# Redesigning a two-helix minibinder against acetolactate synthase

The target is acetolactate synthase from Gammaproteobacteria, possibly one domain of it.

Target sequence: MTNNKHNETPVAHLSLICTSNSILLERLLQIVRYRGFQVLNMSSNDLDNGDTEVNFLVKGQAKLTTLKKSLETLIDVQQCYLTDDKAKLATLLEMGFSSMNNPFIGNSAQQQAVG

Starting binder sequence: SERQRRRARSARDRLRKALADLVAIVKDAEEEGDEEAARIAKEARDEVLDALIDVLELEMRLQ

Here is the predicted structure of the unmutated complex.
Amino acid sequence: MTNNKHNETPVAHLSLICTSNSILLERLLQIVRYRGFQVLNMSSNDLDNGDTEVNFLVKGQAKLTTLKKSLETLIDVQQCYLTDDKAKLATLLEMGFSSMNNPFIGNSAQQQAVG
Amino acid sequence: SERQRRRARSARDRLRKALADLVAIVKDAEEEGDEEAARIAKEARDEVLDALIDVLELEMRLQ
């Protein structure tokens, strides 16, 4: 009794709060793909303070901790939330793909609500 | 084809809505202390999540 369908090809959600710039999305995509992940979905939203929230759904066999660390070292990346937990993925994905505010990361008020 | 892409988007949207309902059912069952309902709902949630992920991959293929 287990849901093993995707254990061999892990899927994860990444949420980033970034300083906006003209090449931000291209740079983030380059790193995600360089680290061995296929991007299944991507979206971005401007935040009230002028920063950008970028969301990825990724699939790949590589280490997620390596990907997270690579993204966190970028000067423009202020926060990086990553999860492969199915309960958290379900919460994140049921909110839709074209308008995403991560309840586990975001501006200061939303980040305070992360449980 | 464009028809296939529209059907995949429809399937994705319907799966997302089902996922939202199951997430809410899990939350409600846990709050009520109904451990068996929570277990069943979590299993269904995970299956719908897996199907949703598959449909997202399908949408990429059809682009």
């Amino acid at each position: 009794m287990t849901n093993n369908k995707h254990n061999e090809t892990p899927v994860a959600h990444l949420s980033l709060i970034c300083t906006s710039n003209s090449i931000l999305l291209e740079r983030l995509l380059q790193i995600v793909r360089y680290r061995g992940f296929q991007v299944l979905n991507m979206s971005s939203n401007d935040l009230d303070n002028g920063d950008t929230e970028v969301n990825f759904l990724v699939k790949g066999q590589a280490k997620l901790t390596t990907l997270k660390k690579s993204l966190e070292t970028l000067i423009d990346v202020q926060q990086c939330y990553l999860t492969d937990d199915k309960a958290k993925l379900a919460t994140l994905l049921e909110m839709g793909f074209s308008s995403m505010n991560n309840p586990f990361i975001g501006n200061s008020a939303q980040q305070q609500a992360v449980g | 084809s464009e028809r296939q892409r529209r059907r995949a988007r429809s399937a994705r949207d319907r799966l997302r809505k089902a996922l939202a309902d199951l997430v809410a059912i899990v939350k409600d069952a846990e709050e009520e202390g109904d451990e068996e309902a929570a277990r069943i709902a979590k299993e269904a949630r995970d299956e719908v999540l897996d199907a949703l992920i598959d449909v997202l991959e399908l949408e990429m293929r059809l682009q």

Every structure and every effect on binding described here is computed, judged from a modelled interface; nothing has been measured.

## Round 1: Arg12→Asn, Ile25→Ala, Arg45→Tyr and Met60→Val

This round makes four swaps in the starting binder: Arg12→Asn and Ile25→Ala on helix 1, Arg45→Tyr and Met60→Val on helix 2. Together they are far inferior by the score, and the starting design remains the incumbent. Arg12 and Ile25 have no lasting contact with the target. Arg45 lies against target Ala87 and Ala90, and Met60 against target Gln38. The variant's placement is too uncertain for its new contacts to be read. Losing the positive charge at 45 may matter, but the four swaps cannot be separated.

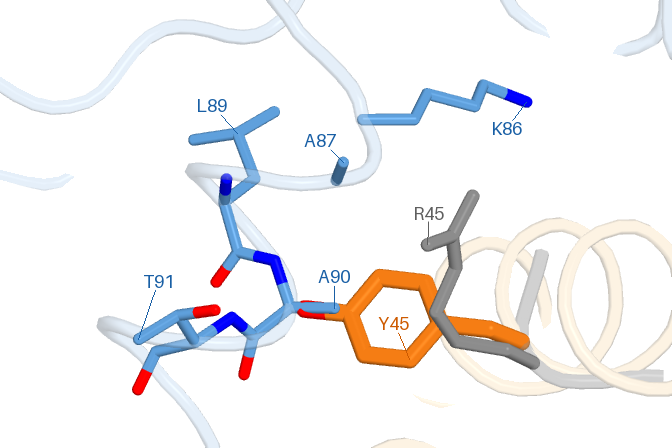
Arg45→Tyr, with the old side chain in gray, the new one in orange and target residues including Lys86, Ala87 and Ala90 in blue; the variant is laid onto the earlier design's pose. Throughout, dashed lines are the polar contacts of just the one model drawn; a bond that most other predictions lack is treated as absent in the text.

## Round 2: Ala20→His

A single swap on helix 1, Ala20→His, is predicted to boost binding, and it becomes part of the incumbent. Ala20 already touches target Glu94, but its small nonpolar side chain can offer no more than that. His20 keeps the contact and adds a hydrogen bond to Glu94. The likely reason for the gain is polarity: a side chain able to hydrogen-bond now faces an acidic one.

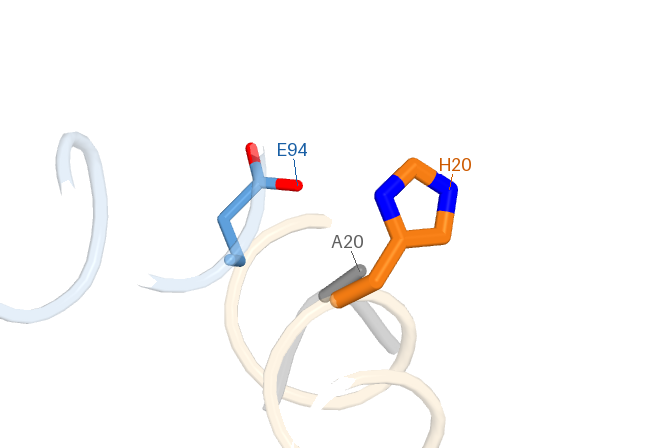
Ala20→His beside target Glu94.

## Round 3: Leu19→Asp and Glu57→Asp

With His20 in place, this round pairs Leu19→Asp on helix 1 with Glu57→Asp on helix 2. The pair is predicted to destabilize the complex severely, so the incumbent stands. Leu19 rests against target Ala90, Leu93 and Glu94; Glu57 touches target Leu40 and forms a salt bridge with target Lys59. No reliable placement emerges for the variant. Asp19 probably hurts by bringing a negative charge close to Glu94. Asp57 keeps its charge on a shorter side chain, and its own share of the loss is unknown.

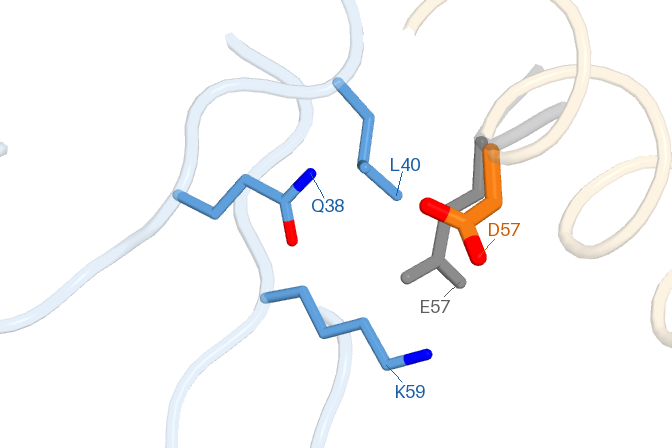
Glu57→Asp near target Gln38, Leu40 and Lys59, with the variant laid onto the earlier design's pose.

## Round 4: Asp46→Glu, Asp50→Lys, Leu56→Met and Glu57→Leu

All four swaps sit on helix 2: Asp46→Glu, Asp50→Lys, Leu56→Met and Glu57→Leu. Predicted binding is much weaker, and the incumbent is unchanged. In it, Asp46 lies against target Lys86, while Asp50 forms a salt bridge with that same lysine and also touches target His6. Leu56 makes only slight contact with target Asn41 and Leu57, and Glu57 pairs with Lys59. The variant's contacts cannot be read with confidence. Charge is the plausible problem, since Lys50 would face Lys86 with like charge and Leu57 cannot form a salt bridge at all.

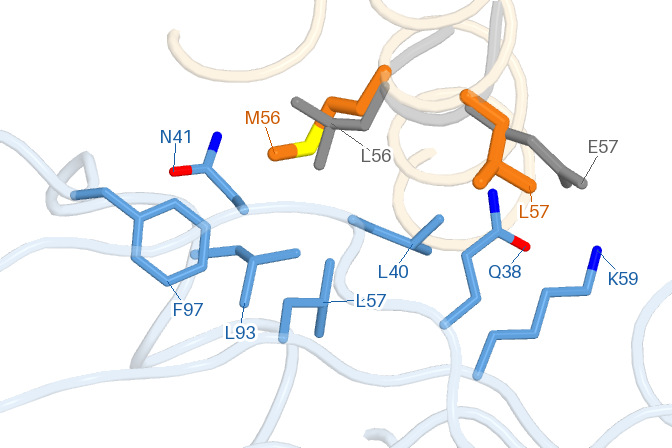
Glu57→Leu and Leu56→Met near target Leu40, Asn41, Leu57 and Lys59, with the variant laid onto the earlier design's pose.

## Round 5: Leu19→Phe and Met60→Val

Here Leu19→Phe on helix 1 is combined with Met60→Val near the end of helix 2. The combination is predicted to be very harmful and is not carried forward. Leu19 sits against target Ala90, Leu93 and Glu94, and Met60 against target Leu40. The model does not settle on a trustworthy position for the variant. Phe19 is nonpolar like leucine but bulkier, so size may be the trouble there, though this round alone cannot clear Val60.

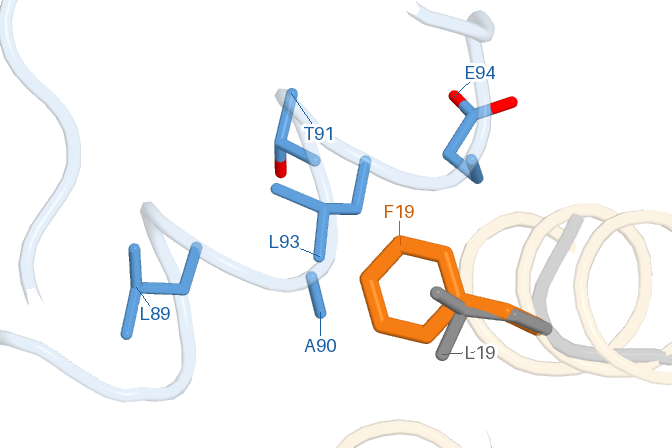
Leu19→Phe near target Ala90, Leu93 and Glu94, with the variant laid onto the earlier design's pose.

## Round 6: Val23→Leu and Ile53→Asn

The swaps are Val23→Leu on helix 1 and Ile53→Asn on helix 2. By the score the result is far inferior to the incumbent, which stays. Val23 lies against target Ala90 and Glu94, and Ile53 against target Val11. Once again the variant's contacts are too uncertain to interpret. Asn53 is the likelier culprit, because it sets a polar side chain against a nonpolar valine, but Leu23 is not excluded.

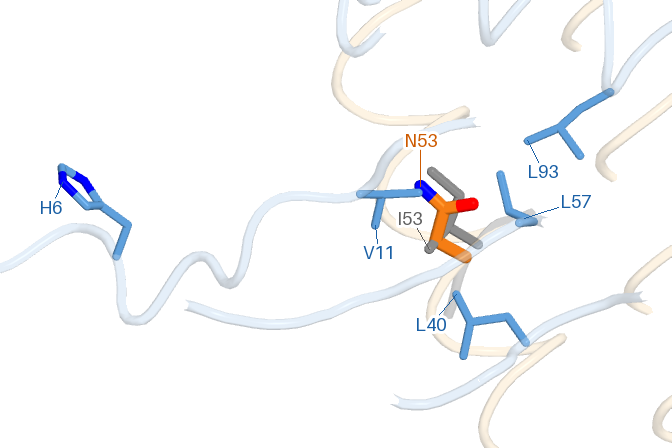
Ile53→Asn near target Val11, Leu40, Leu57 and Leu93.

## Round 7: Val23→Ile and Met60→Val

This round joins Val23→Ile on helix 1 to Met60→Val on helix 2. The pair is predicted to stabilize the complex, and both swaps enter the incumbent. Ile23 touches the same target residues as Val23 did, Ala90 and Glu94, and Val60 still rests against Leu40. Nothing in the contacts explains the improvement, and the two swaps must share the credit. The result does show that Val60 can be tolerated, which shifts suspicion for round 5 toward Phe19.

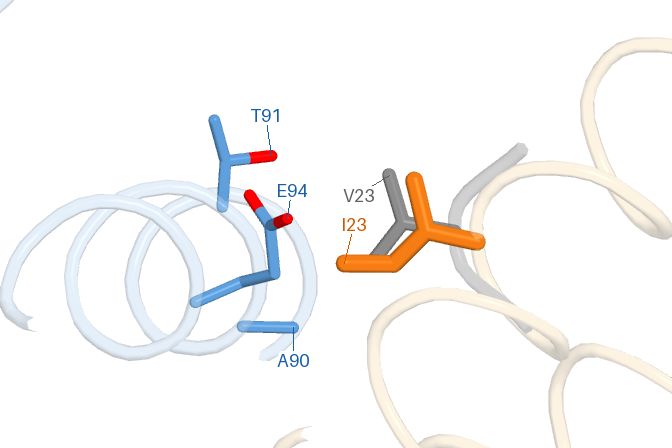
Val23→Ile near target Ala90, Thr91 and Glu94.

## Round 8: Ile23→Tyr and Asp46→Trp

Two large aromatic side chains arrive together, Ile23→Tyr on helix 1 and Asp46→Trp on helix 2. They are predicted to diminish binding sharply, leaving the incumbent as it was. Ile23 sits against target Ala90 and Glu94, and Asp46 against target Lys86. The variant has no dependable placement. A reasonable inference is that one or both side chains are too big for positions that smaller ones already fill, but the round does not say which.

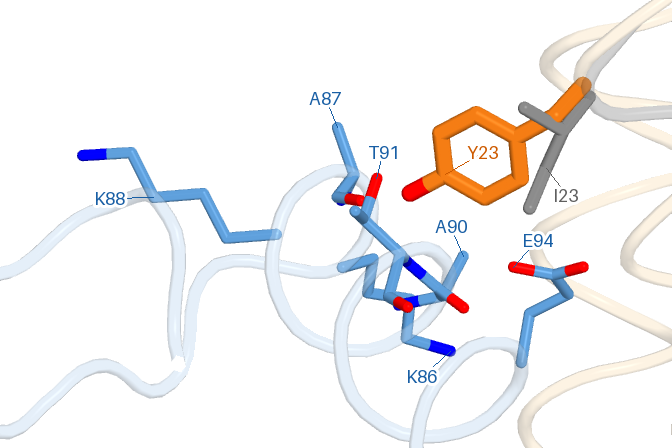
Ile23→Tyr near target Ala87, Ala90 and Glu94, with the variant laid onto the earlier design's pose.

## Round 9: Leu19→Asn, Leu49→Ser, Asp50→Arg and Glu57→Ile

Four contact positions change at once: Leu19→Asn on helix 1, then Leu49→Ser, Asp50→Arg and Glu57→Ile on helix 2. Predicted binding is far weaker, and none of the swaps is kept. In the incumbent, Leu19 touches target Ala90 and Glu94, while Leu49 reaches Lys86, Leu89, Ala90 and Leu93. Asp50 and Glu57 hold salt bridges to Lys86 and Lys59. The new contacts cannot be read. The swaps probably hurt by removing both acidic partners of the target's lysines, though two nonpolar side chains are lost as well.

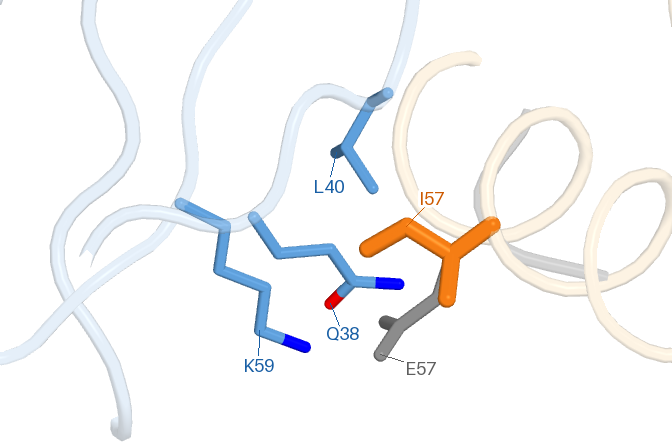
Glu57→Ile near target Gln38, Leu40 and Lys59, with the variant laid onto the earlier design's pose.

## Round 10: Arg16→Met

Arg16→Met, alone on helix 1, is predicted to be harmful, and the incumbent keeps its arginine. The side chain of Arg16 hydrogen-bonds to the backbone of target Glu94 and also lies against that residue. Met16 turns to nonpolar neighbors instead, touching target Leu93 and Phe97. Elsewhere, Leu19 loses its contact with Glu94 and Leu49 its contact with Leu93. The likely cost is the hydrogen bond, which methionine's nonpolar side chain does not replace.

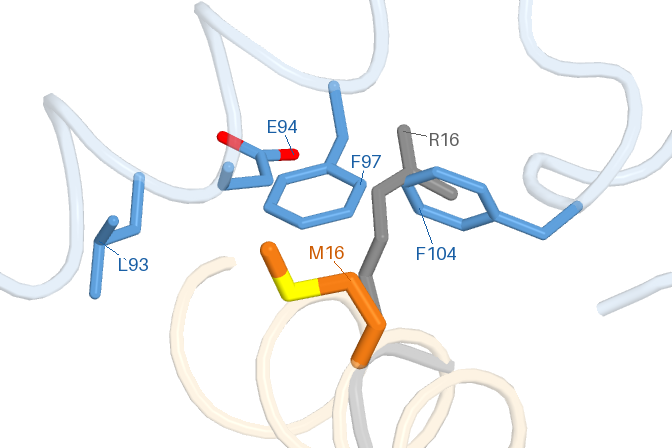
Arg16→Met near target Leu93, Glu94 and Phe97, with the old binder laid onto the new pose.

## Round 11: Ala37→Thr

Ala37→Thr, on helix 2, is predicted to be harmless: the score barely moves, and the incumbent is retained. Neither Ala37 nor Thr37 has a lasting contact with the target. That fits the flat result, since a small polar side chain away from the interface has little there to disturb.

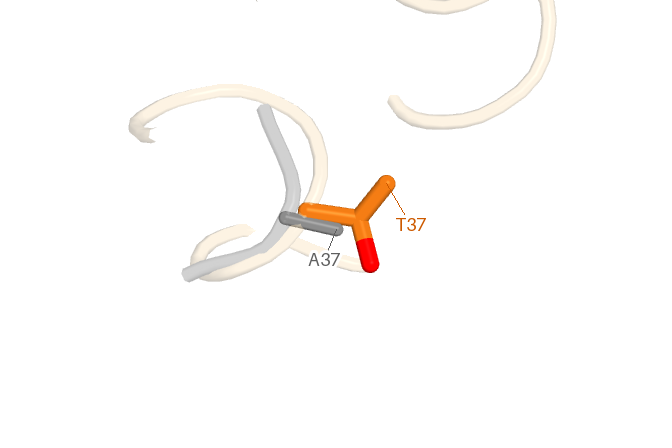
Ala37→Thr, with no target residue close enough to be drawn.

## Round 12: Arg16→Lys, Arg45→Ser, Asp46→Glu and Val60→Ala

Helix 1 takes Arg16→Lys, while helix 2 takes Arg45→Ser, Asp46→Glu and Val60→Ala. The set is predicted to destabilize the complex badly and is dropped. Before the change, Arg16 hydrogen-bonds to the backbone of target Glu94, Arg45 lies against Ala87 and Ala90, Asp46 against Lys86, and Val60 against Leu40. The variant's own contacts are unreliable. Lys16 and Glu46 preserve charge, whereas Ser45 and Ala60 are much smaller than what they replace. Lost contact area is therefore a possible reason, but not an isolated one.

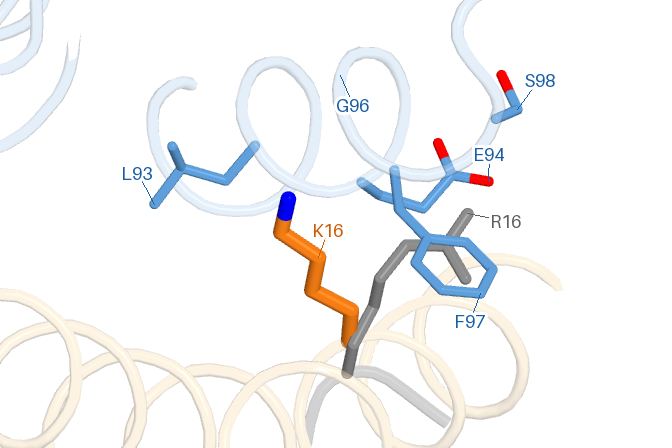
Arg16→Lys near target Leu93, Glu94, Gly96 and Phe97.

## Round 13: Arg61→Tyr

Near the end of helix 2, Arg61→Tyr leaves predicted binding essentially unchanged, and the incumbent stays. Arg61 has no steady contact with the target, and neither does Tyr61. Even a change from a charged side chain to an aromatic one seems to matter little at a position that does not meet the target.

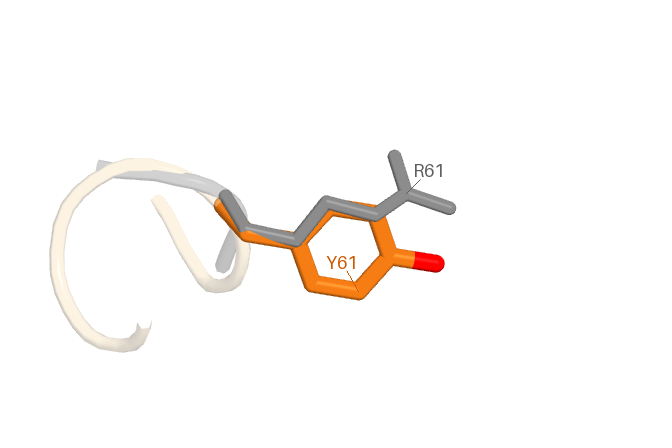
Arg61→Tyr, with no target residue close enough to be drawn.

## Round 14: Arg12→Ile and Leu49→Glu

Arg12→Ile on helix 1 accompanies Leu49→Glu on helix 2. The result is inferior by the score, and the incumbent holds. Position 12 makes no steady target contact before or after. Glu49 keeps Leu49's contacts with target Lys86, Leu89 and Ala90, and adds a salt bridge with Lys86 and a hydrogen bond to the backbone of Ala90, but it loses Leu93. These additions do not rescue the design. Probably a charged side chain suits this largely nonpolar patch poorly, although Ile12 is not formally cleared.

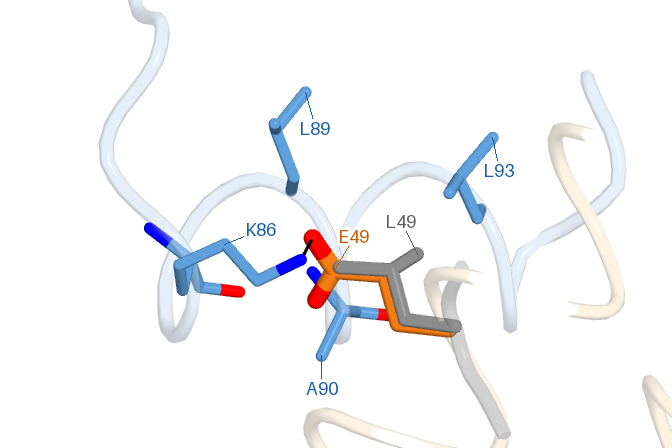
Leu49→Glu near target Lys86, Leu89, Ala90 and Leu93.

## Round 15: Arg7→Leu, Arg16→Gln, His20→Ala and Val60→Glu

Three swaps fall on helix 1, Arg7→Leu, Arg16→Gln and His20→Ala, and one on helix 2, Val60→Glu. Together they are predicted to be strongly harmful, and the incumbent is kept. Position 7 makes no lasting target contact either way. Gln16 hydrogen-bonds to the backbone of target Leu93 rather than Glu94 and touches Phe97. Ala20 still touches Glu94 but gives up the hydrogen bond. Val60 rests against Leu40, while Glu60 only grazes Gln38, Val39 and Leu40. Part of the loss may come from undoing the histidine swap that helps by itself in round 2.

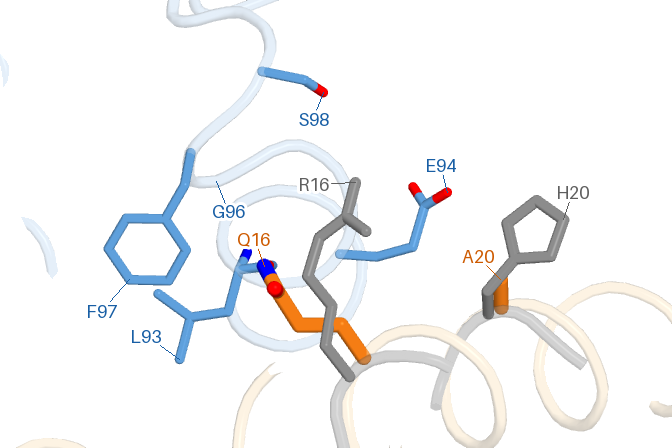
Arg16→Gln and His20→Ala near target Leu93, Glu94 and Phe97.

## Round 16: Asp46→Asn, Leu49→Val, Ile53→Val and Leu56→Tyr

Helix 2 takes four swaps: Asp46→Asn, Leu49→Val, Ile53→Val and Leu56→Tyr. Predicted binding is stronger, and all four join the incumbent. Asn46 still lies against target Lys86. Val49 keeps only Ala90 from Leu49's wider set of contacts, and Val53 keeps Val11 but loses Leu93. Tyr56 goes the other way, turning slight contacts into firm ones with Asn41, Leu57, Leu93 and Phe97. On helix 1, Arg16 also gains a hydrogen bond to the backbone of Met95. The larger, aromatic Tyr56 may compensate for the trimmed neighbors, but the credit belongs to the group.

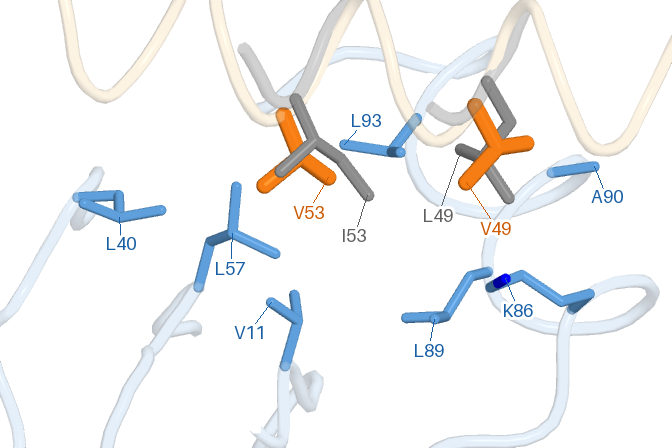
Leu49→Val and Ile53→Val near target Val11, Leu89, Ala90 and Leu93.

## Round 17: Arg16→Leu and Arg45→Lys

The swaps are Arg16→Leu on helix 1 and Arg45→Lys on helix 2. They are predicted to diminish binding greatly, and the incumbent is not replaced. Arg16 hydrogen-bonds to the backbone of target Leu93, Glu94 and Met95; Leu16 merely touches Phe97. Lys45 keeps the contact with Ala90 but not the one with Ala87, and Val49 gains a contact with Lys86. The likeliest loss is at position 16, where a nonpolar side chain cannot form those hydrogen bonds, though Lys45 may contribute.

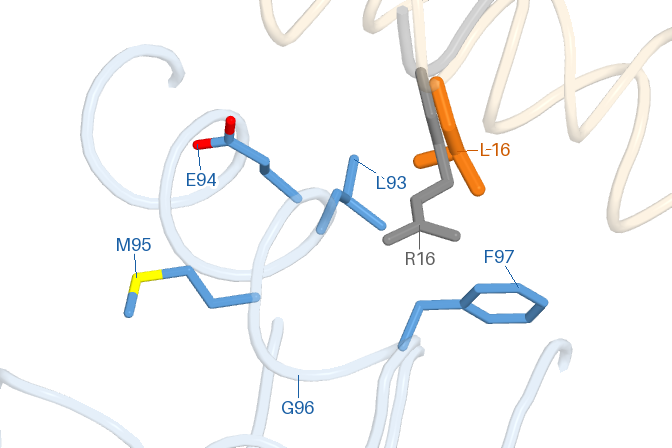
Arg16→Leu near target Leu93, Glu94, Met95 and Phe97.

## The overall best design

The best design is the incumbent from round 16. It carries Ala20→His, Val23→Ile, Asp46→Asn, Leu49→Val, Ile53→Val, Leu56→Tyr and Met60→Val, and it is far superior by the score to the starting binder, with a confidently modelled interface.

Final binder sequence: SERQRRRARSARDRLRKALHDLIAIVKDAEEEGDEEAARIAKEARNEVVDALVDVYELEVRLQ

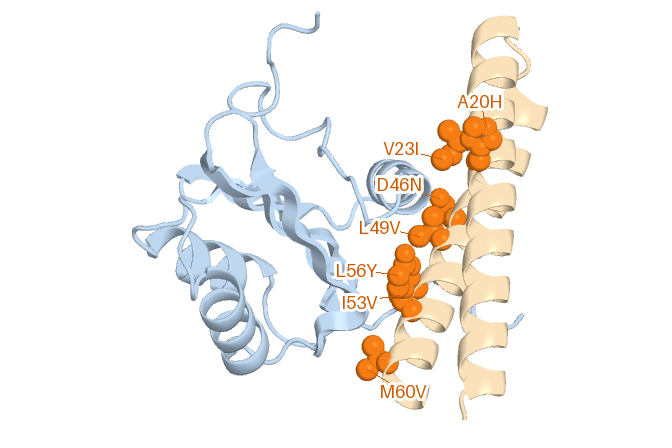
The whole final complex, with the target in pale blue, the binder in pale orange and the side chains that differ from the start as orange spheres.

## What this target wants from a binder

The predictions favor a helix 1 that meets the end of the target's helix with hydrogen-bonding side chains. Position 16 wants arginine: methionine alone is worse, and lysine, glutamine and leucine all appear in losing sets. Position 20 wants histidine facing Glu94, the clearest single gain. Between them, Leu19 is best left alone, since aspartate, asparagine and phenylalanine all fail there, though always in company. Position 23 accepts isoleucine; leucine and tyrosine occur only in losing pairs.

On helix 2, the predictions favor acidic side chains opposite the target's lysines: Asp50 for Lys86 and Glu57 for Lys59. Every set that alters either one loses heavily, though none isolates it. Positions 49 and 53 favor compact nonpolar side chains such as valine, and polar or charged replacements there accompany losses. Tyr56 looks useful for reaching Leu93 and Phe97, but it is tested only as part of a group. Position 60 takes valine, while alanine and glutamate appear in losing sets. Arg45 is worth keeping, as tyrosine, serine and lysine all arrive with losses. Position 46 tolerates asparagine within the winning group. Leu52, which touches Leu93, is never varied.

The main things to avoid are positive charge at 50, polar side chains in the nonpolar patch, and extra bulk at 19 or 23, the last with more doubt. Positions 37 and 61 lie away from the interface, and swaps there are predicted to change little.